The target is a 2-haloalkanoic acid dehalogenase from Vibrionaceae. Its site is a largely helical surface that mixes hydrophobic and polar side chains, with neighbouring loops contributing.

Target sequence: MIIPSDTFWVFDLDDTLYKERDYQLSGFDAVANLVQKTFHVDVVDVIQSAQRGNCNVLDSVCSFLDAPSSVKESLLWCYRLHTPNICLDIAARDALDYVGLHSSGISILTDGRAFSQRSKVNALGLQDYSLYISEEWGETKPAPGRFQAIMDANPNICSFVYVGDNIKKDFVTPNQMGWVTIGLKDNGRNIHPQHLHNIEPHFLPTVWVDSLEEIKSFIC

The starting design is an 89-residue, three-helix minibinder: MIKELYDELDEIDEEIEKATDENELLDLIQKKVNALEKLEDKLEEKIEKLEENGEFYDEEYEEAKEQYYEAKMDRKFLKTFLKLYKEER

Predicted starting complex, target first:
Amino acid sequence: MIIPSDTFWVFDLDDTLYKERDYQLSGFDAVANLVQKTFHVDVVDVIQSAQRGNCNVLDSVCSFLDAPSSVKESLLWCYRLHTPNICLDIAARDALDYVGLHSSGISILTDGRAFSQRSKVNALGLQDYSLYISEEWGETKPAPGRFQAIMDANPNICSFVYVGDNIKKDFVTPNQMGWVTIGLKDNGRNIHPQHLHNIEPHFLPTVWVDSLEEIKSFIC
Amino acid sequence: MIKELYDELDEIDEEIEKATDENELLDLIQKKVNALEKLEDKLEEKIEKLEENGEFYDEEYEEAKEQYYEAKMDRKFLKTFLKLYKEER
């Protein structure tokens, strides 16, 4: 597969450029710190046990504290507004640098709350890219509005790529719009597993990669 | 009075869910802290009056204690969160 150098590239954020699990761990560390500072109670083991048991972490914290259900909402806002302790994947940094030198441009298109996604972008050093956040657009993938807006902003560009990870929502719309789609294979750390059995072809990416470093071999 | 404070808290929660700006969200959380402090005060007054009347086993007494505990825990978490948030910035 060969992608022209006058292509505009669009990247998903979570589980594509960095692992969303690291954001979750960062947020739960913030919750644990808040509980420690507020009540002098250590909930680190409670959080780790809930994660190992695939239990809702905030429910487990509230149960341990014998806290009313409304406290869960306050802890959730602590999680949502925390300063992320996350890093850009090395392969993602290399791919973004290479694509930046060998393309018509890069944007980030991501689903989530506006302040959470901007906080992630800032923590990852990606603030210079145009950012298309679902909450600010009033829609989520696979809704077409942000993909269409990117094409409208680049009327002289005929080649577009979307890079993502989520079979359920990432690829169907850009596929229908004639984009090339690249799926980053789950190495077991993705929040949303990639189940490939009985998937209609239009939900699948044009190509799968094991690492974003492989993208360089596609660019002419 | 207590009803009015719960109505105020409901309105603040609705605004929080709609807000997308970081500074707006922090201002709304501060407003919620202030409303919770007032609610705590009013619930404490209600509990004290019920206790003065010997009404320790009344459903109203137990409800007021639960409401007070909830408001206090919420306010403590949110106030501490705002303090930590400012220290990181």

All structures and changes in binding described here are computed, not measured. Each step makes one swap in the incumbent, the best binder so far.

## Step 1: F77D

Binder Phe77, on helix 3, sits among target Leu34, Val35, Thr38, Phe39, Val71 and Leu75. With aspartate there, predicted affinity falls sharply, and the starting design remains the incumbent. The variant cannot be placed reliably on the target, probably because this hydrophobic pocket offers a carboxylate little in return for shedding its water.

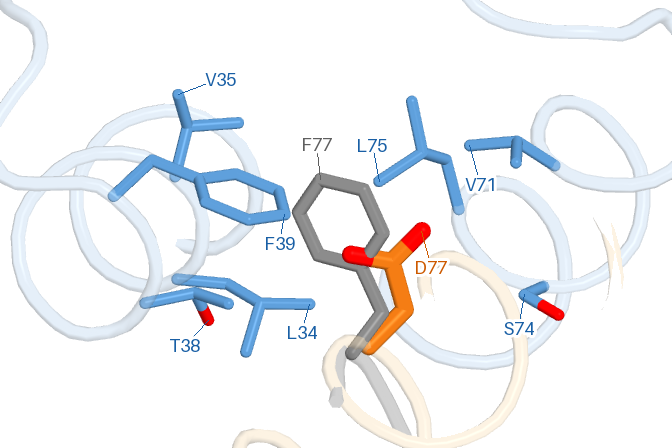
F77D, laid onto the earlier design's pose near target Leu34, Phe39 and Leu75, with the old side chain gray, the new one orange and target residues blue. Dashes in these pictures mark polar contacts in a single prediction; some don't hold up in repeat predictions, and the text doesn't count them.

## Step 2: Y69K

Tyr69, on binder helix 3, rests against target Pro68 and hydrogen-bonds to the backbone of target Asp66. Lysine is predicted to strengthen binding and is kept. It preserves the hydrogen bond and adds a salt bridge to Asp66, which plausibly outweighs some packing lost elsewhere.

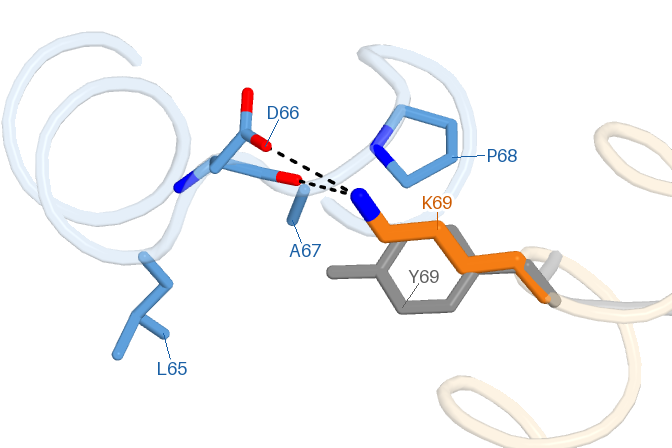
Y69K beside target Asp66 and Pro68.

## Step 3: D74S

Binder Asp74, on helix 3, touches target Val71 and hydrogen-bonds to target Ser74. The modelled interaction gets stronger with serine, which joins the incumbent. The new side chain only grazes the target, while binder Met73 regains a contact with target Val71 lost in the previous step. Removing a partly buried charge may be worth more than the hydrogen bond.

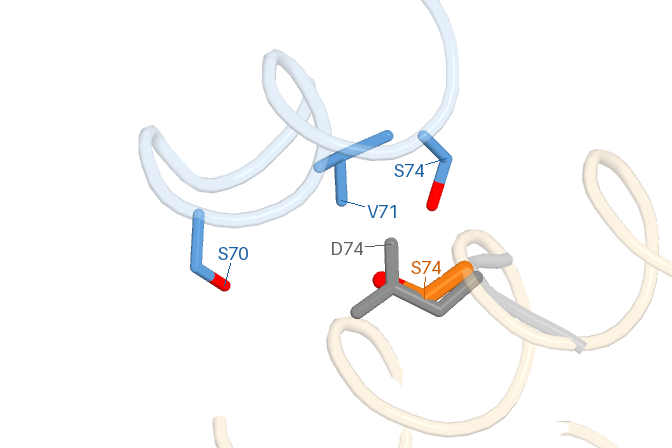
D74S with target Ser70, Val71 and Ser74.

## Step 4: E70G

One turn away, binder Glu70 lies against target Pro68 and Ser70, hydrogen-bonding to the latter. Predicted affinity rises with glycine, and the swap is carried forward. Glycine makes only faint contact and usually destabilizes helices, so the gain has no obvious source. Perhaps glutamate costs more to accommodate here than its contacts repay.

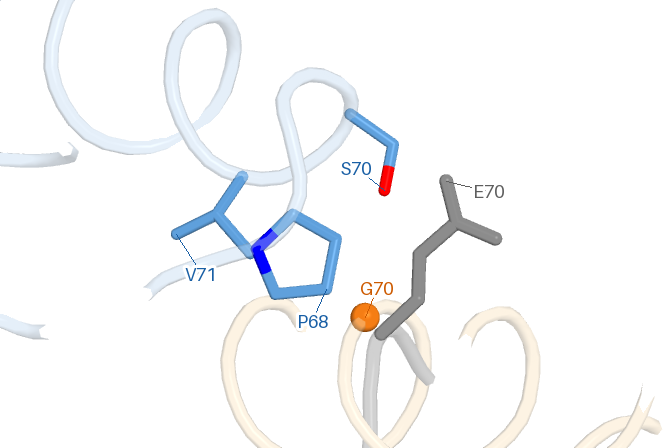
E70G with target Pro68, Ser70 and Val71.

## Step 5: L25I

Leu25, on binder helix 2, contacts target Phe115. Isoleucine leaves predicted affinity about level and is not adopted. It reaches target Leu81 as well as Phe115, but the two equally sized hydrophobic residues seem interchangeable.

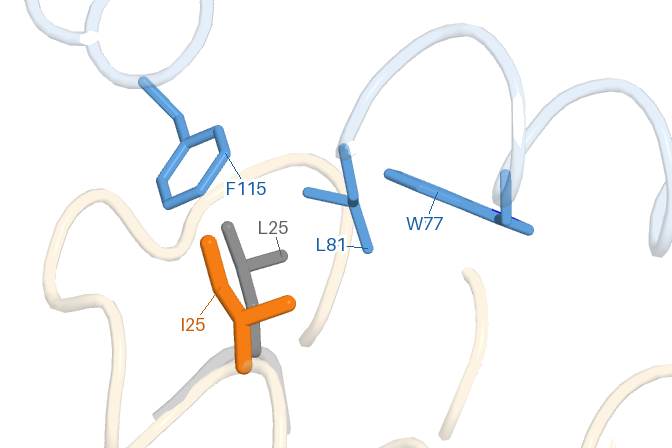
L25I near target Trp77, Leu81 and Phe115.

## Step 6: K72W

Binder Lys72, on helix 3, has no consistent partner on the target. With tryptophan the modelled interaction is essentially unchanged, so lysine stays. The ring meets target Phe39, and the Ser74 residues of the two chains form a hydrogen bond, yet these additions bring no evident benefit.

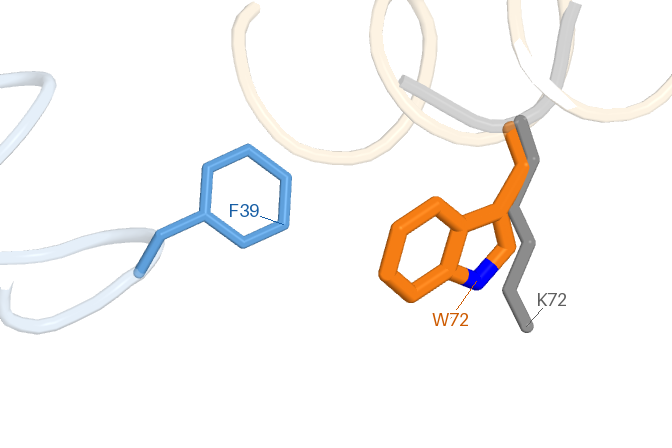
K72W beside target Phe39.

## Step 7: L84V

Late in helix 3, binder Leu84 leans on target Lys37. Valine is predicted to weaken binding and is discarded. Although it touches target Leu34 and Lys37, contacts shift further along: binder Lys76 loses target Phe39, and binder Phe77 trades target Leu65 and Val71 for Ser74 and Cys78. The shorter, beta-branched residue may seat the helix less favorably.

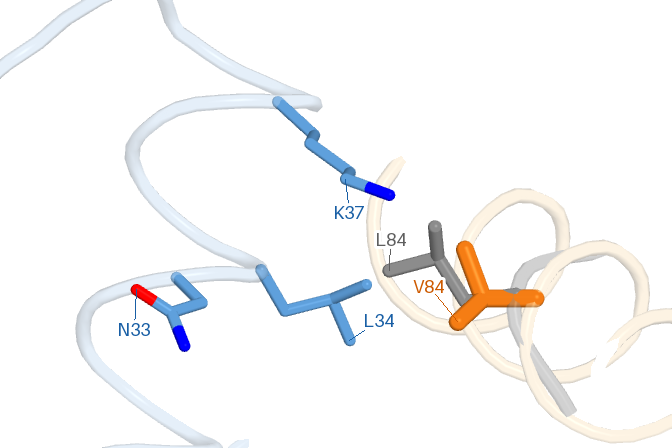
L84V with target Asn33, Leu34 and Lys37.

## Step 8: K32W

Lys32, on binder helix 2, forms a salt bridge with target Glu73. On the swap to tryptophan, predicted affinity rises, giving a new incumbent. The indole lies against target Glu73, Ser74 and Trp77, and binder Ile29 picks up target Leu81. Covering this surface with a broad ring probably yields more than an ion pair competing with water.

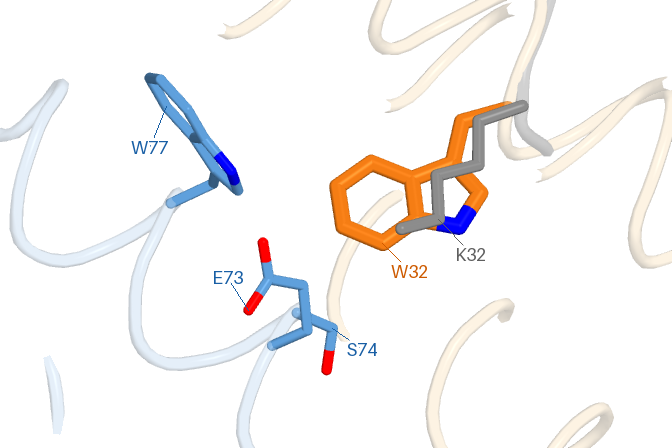
K32W with target Glu73, Ser74 and Trp77.

## Step 9: K76Y

Binder Lys76, on helix 3, lies against target Phe39. The modelled interaction gets much weaker with tyrosine, and lysine is retained. Tyrosine still touches Phe39, but binder Trp32 loses target Ser74 and binder Phe77 loses target Leu65. A rigid ring may displace the binder where a flexible chain adapts, though these few changes do not fully explain so large a drop.

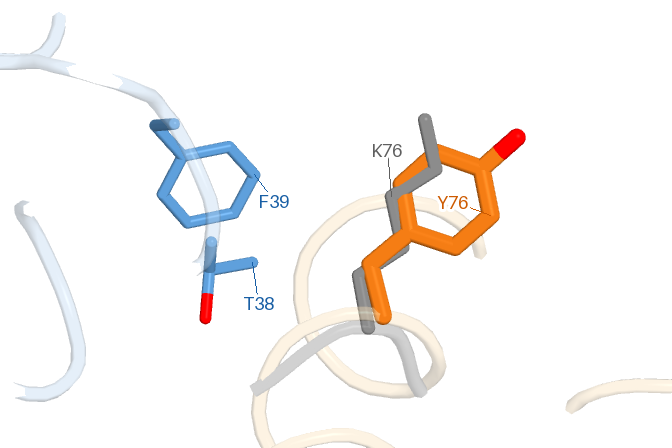
K76Y beside target Thr38 and Phe39.

## Step 10: M73V

Met73, on binder helix 3, spans target Phe39, Ala67 and Val71. Predicted affinity holds steady with valine, and the incumbent stands. Valine keeps Phe39 and Val71, suggesting that the reach to Ala67 is dispensable.

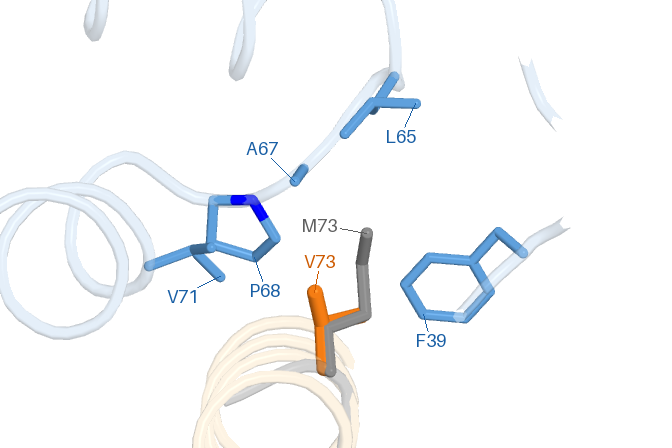
M73V among target Phe39, Ala67 and Val71.

## Step 11: T20F

In the loop after helix 1, binder Thr20 touches target Ala114 and Glu135. Phenylalanine makes little difference to predicted binding and is set aside. It keeps both contacts and adds target Glu136, an acidic neighbour that presumably offers an aromatic ring little.

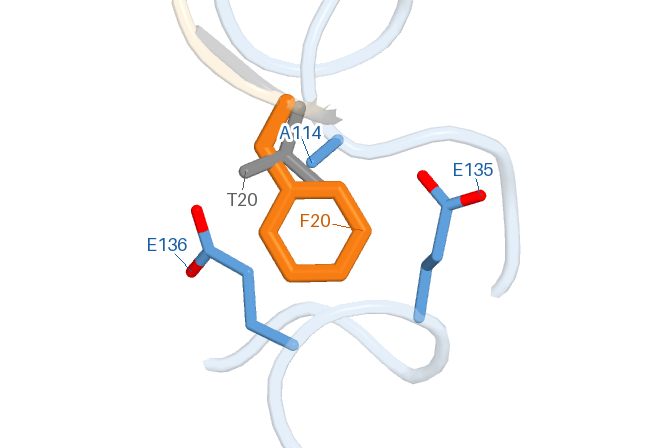
T20F near target Ala114, Glu135 and Glu136.

## Step 12: F77L

Binder Phe77 now contacts target Leu65 along with its original pocket partners. With leucine the modelled interaction stays much the same, and phenylalanine remains. Leucine holds target Leu34, Thr38, Phe39 and Leu75 while giving up Val35, Leu65 and Val71. Taken with the aspartate result, this suggests that the pocket needs hydrophobicity more than aromaticity.

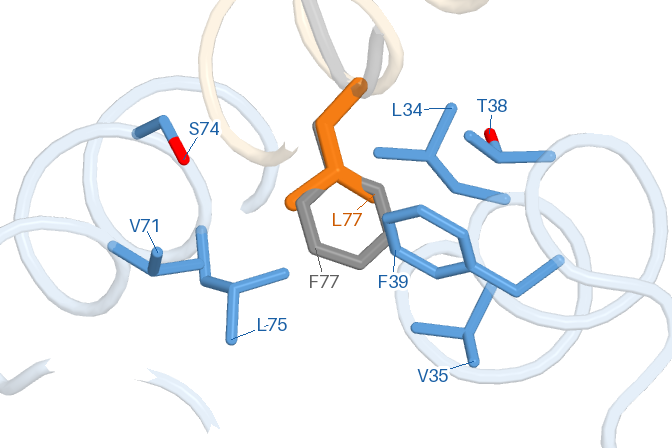
F77L among target Leu34, Thr38, Phe39 and Leu75.

## Step 13: F81V

Phe81, on binder helix 3, covers target Cys78 and Leu81. Predicted affinity falls with valine, so the swap is dropped. Valine touches target Leu34 and Cys78 but misses Leu81, and binder Glu17, Trp32 and Thr80 each lose a contact. It may be too short for this patch, or its branching may suit the helix poorly.

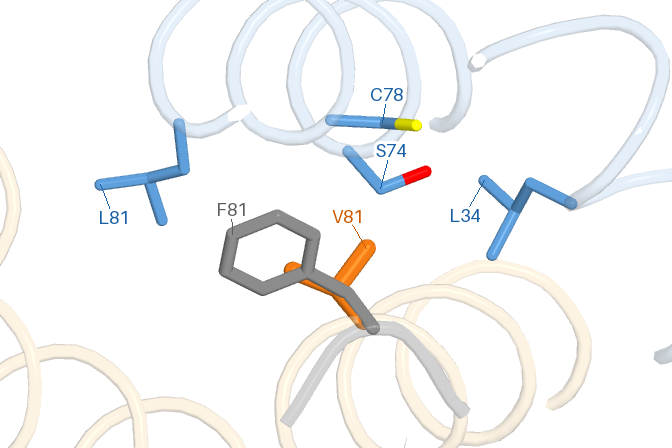
F81V with target Leu34, Cys78 and Leu81.

## Step 14: F81L

The same binder Phe81, against target Cys78 and Leu81, becomes leucine. No appreciable change in binding is predicted, and the incumbent is kept. Leucine contacts only Cys78, while binder Leu25 gains target Trp77. Since both replacements lose target Leu81, valine's penalty more likely reflects size or shape than that particular contact.

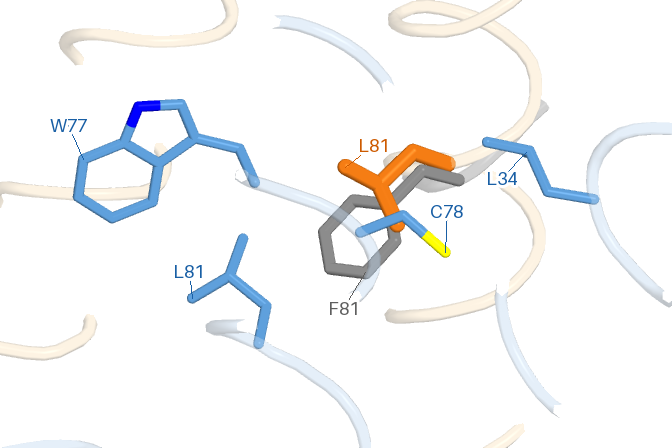
F81L with target Trp77, Cys78 and Leu81.

## Step 15: E17S

Glu17, on binder helix 1, forms salt bridges with target Arg80 and Arg113 and touches target Trp77, but also lies near the like charge of target Glu73. Predicted affinity is about the same with serine, which is not taken up. Serine scarcely reaches the target, so the lost attractions may be offset by relief from repulsion and desolvation.

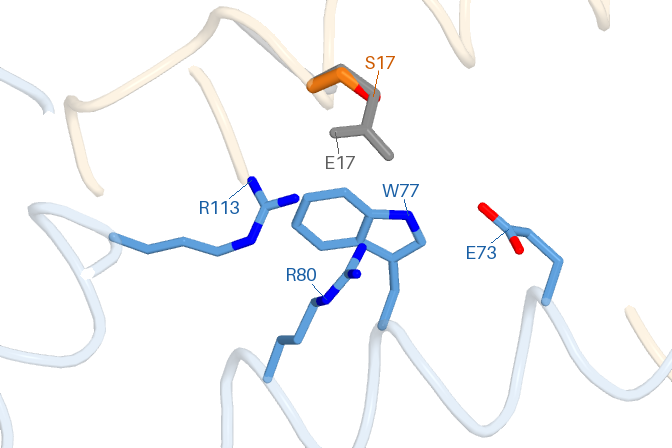
E17S near target Glu73, Trp77, Arg80 and Arg113.

## The resulting design

The best design carries K32W/Y69K/E70G/D74S and is predicted to bind far more strongly than the start, with a confidently modelled interface.

Final sequence: MIKELYDELDEIDEEIEKATDENELLDLIQKWVNALEKLEDKLEEKIEKLEENGEFYDEEYEEAKEQYKGAKMSRKFLKTFLKLYKEER

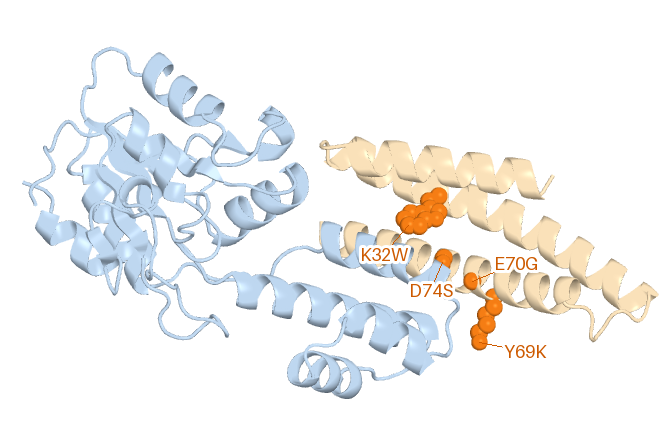
The final complex, with the target pale blue, the binder pale orange and side chains that differ from the start as orange spheres.

The predictions favor an interface built on binder helix 3. Position 77 needs a hydrophobic residue for the pocket around target Phe39, and position 81 a sizeable one against target Cys78; phenylalanine or leucine serves at either. Methionine or valine suits binder position 73, while Lys76 and Leu84 fare better than their tested replacements.

Around this core, the models prefer lysine at binder position 69 to pair with target Asp66, tryptophan at binder position 32 against target Trp77, and small uncharged residues in place of the acids at binder positions 70 and 74. In the binder, they argue strongly against aspartate at 77 and tyrosine at 76, and also against valine at 81 or 84. Extra aromatic contact from positions 20 or 72 brings no predicted gain.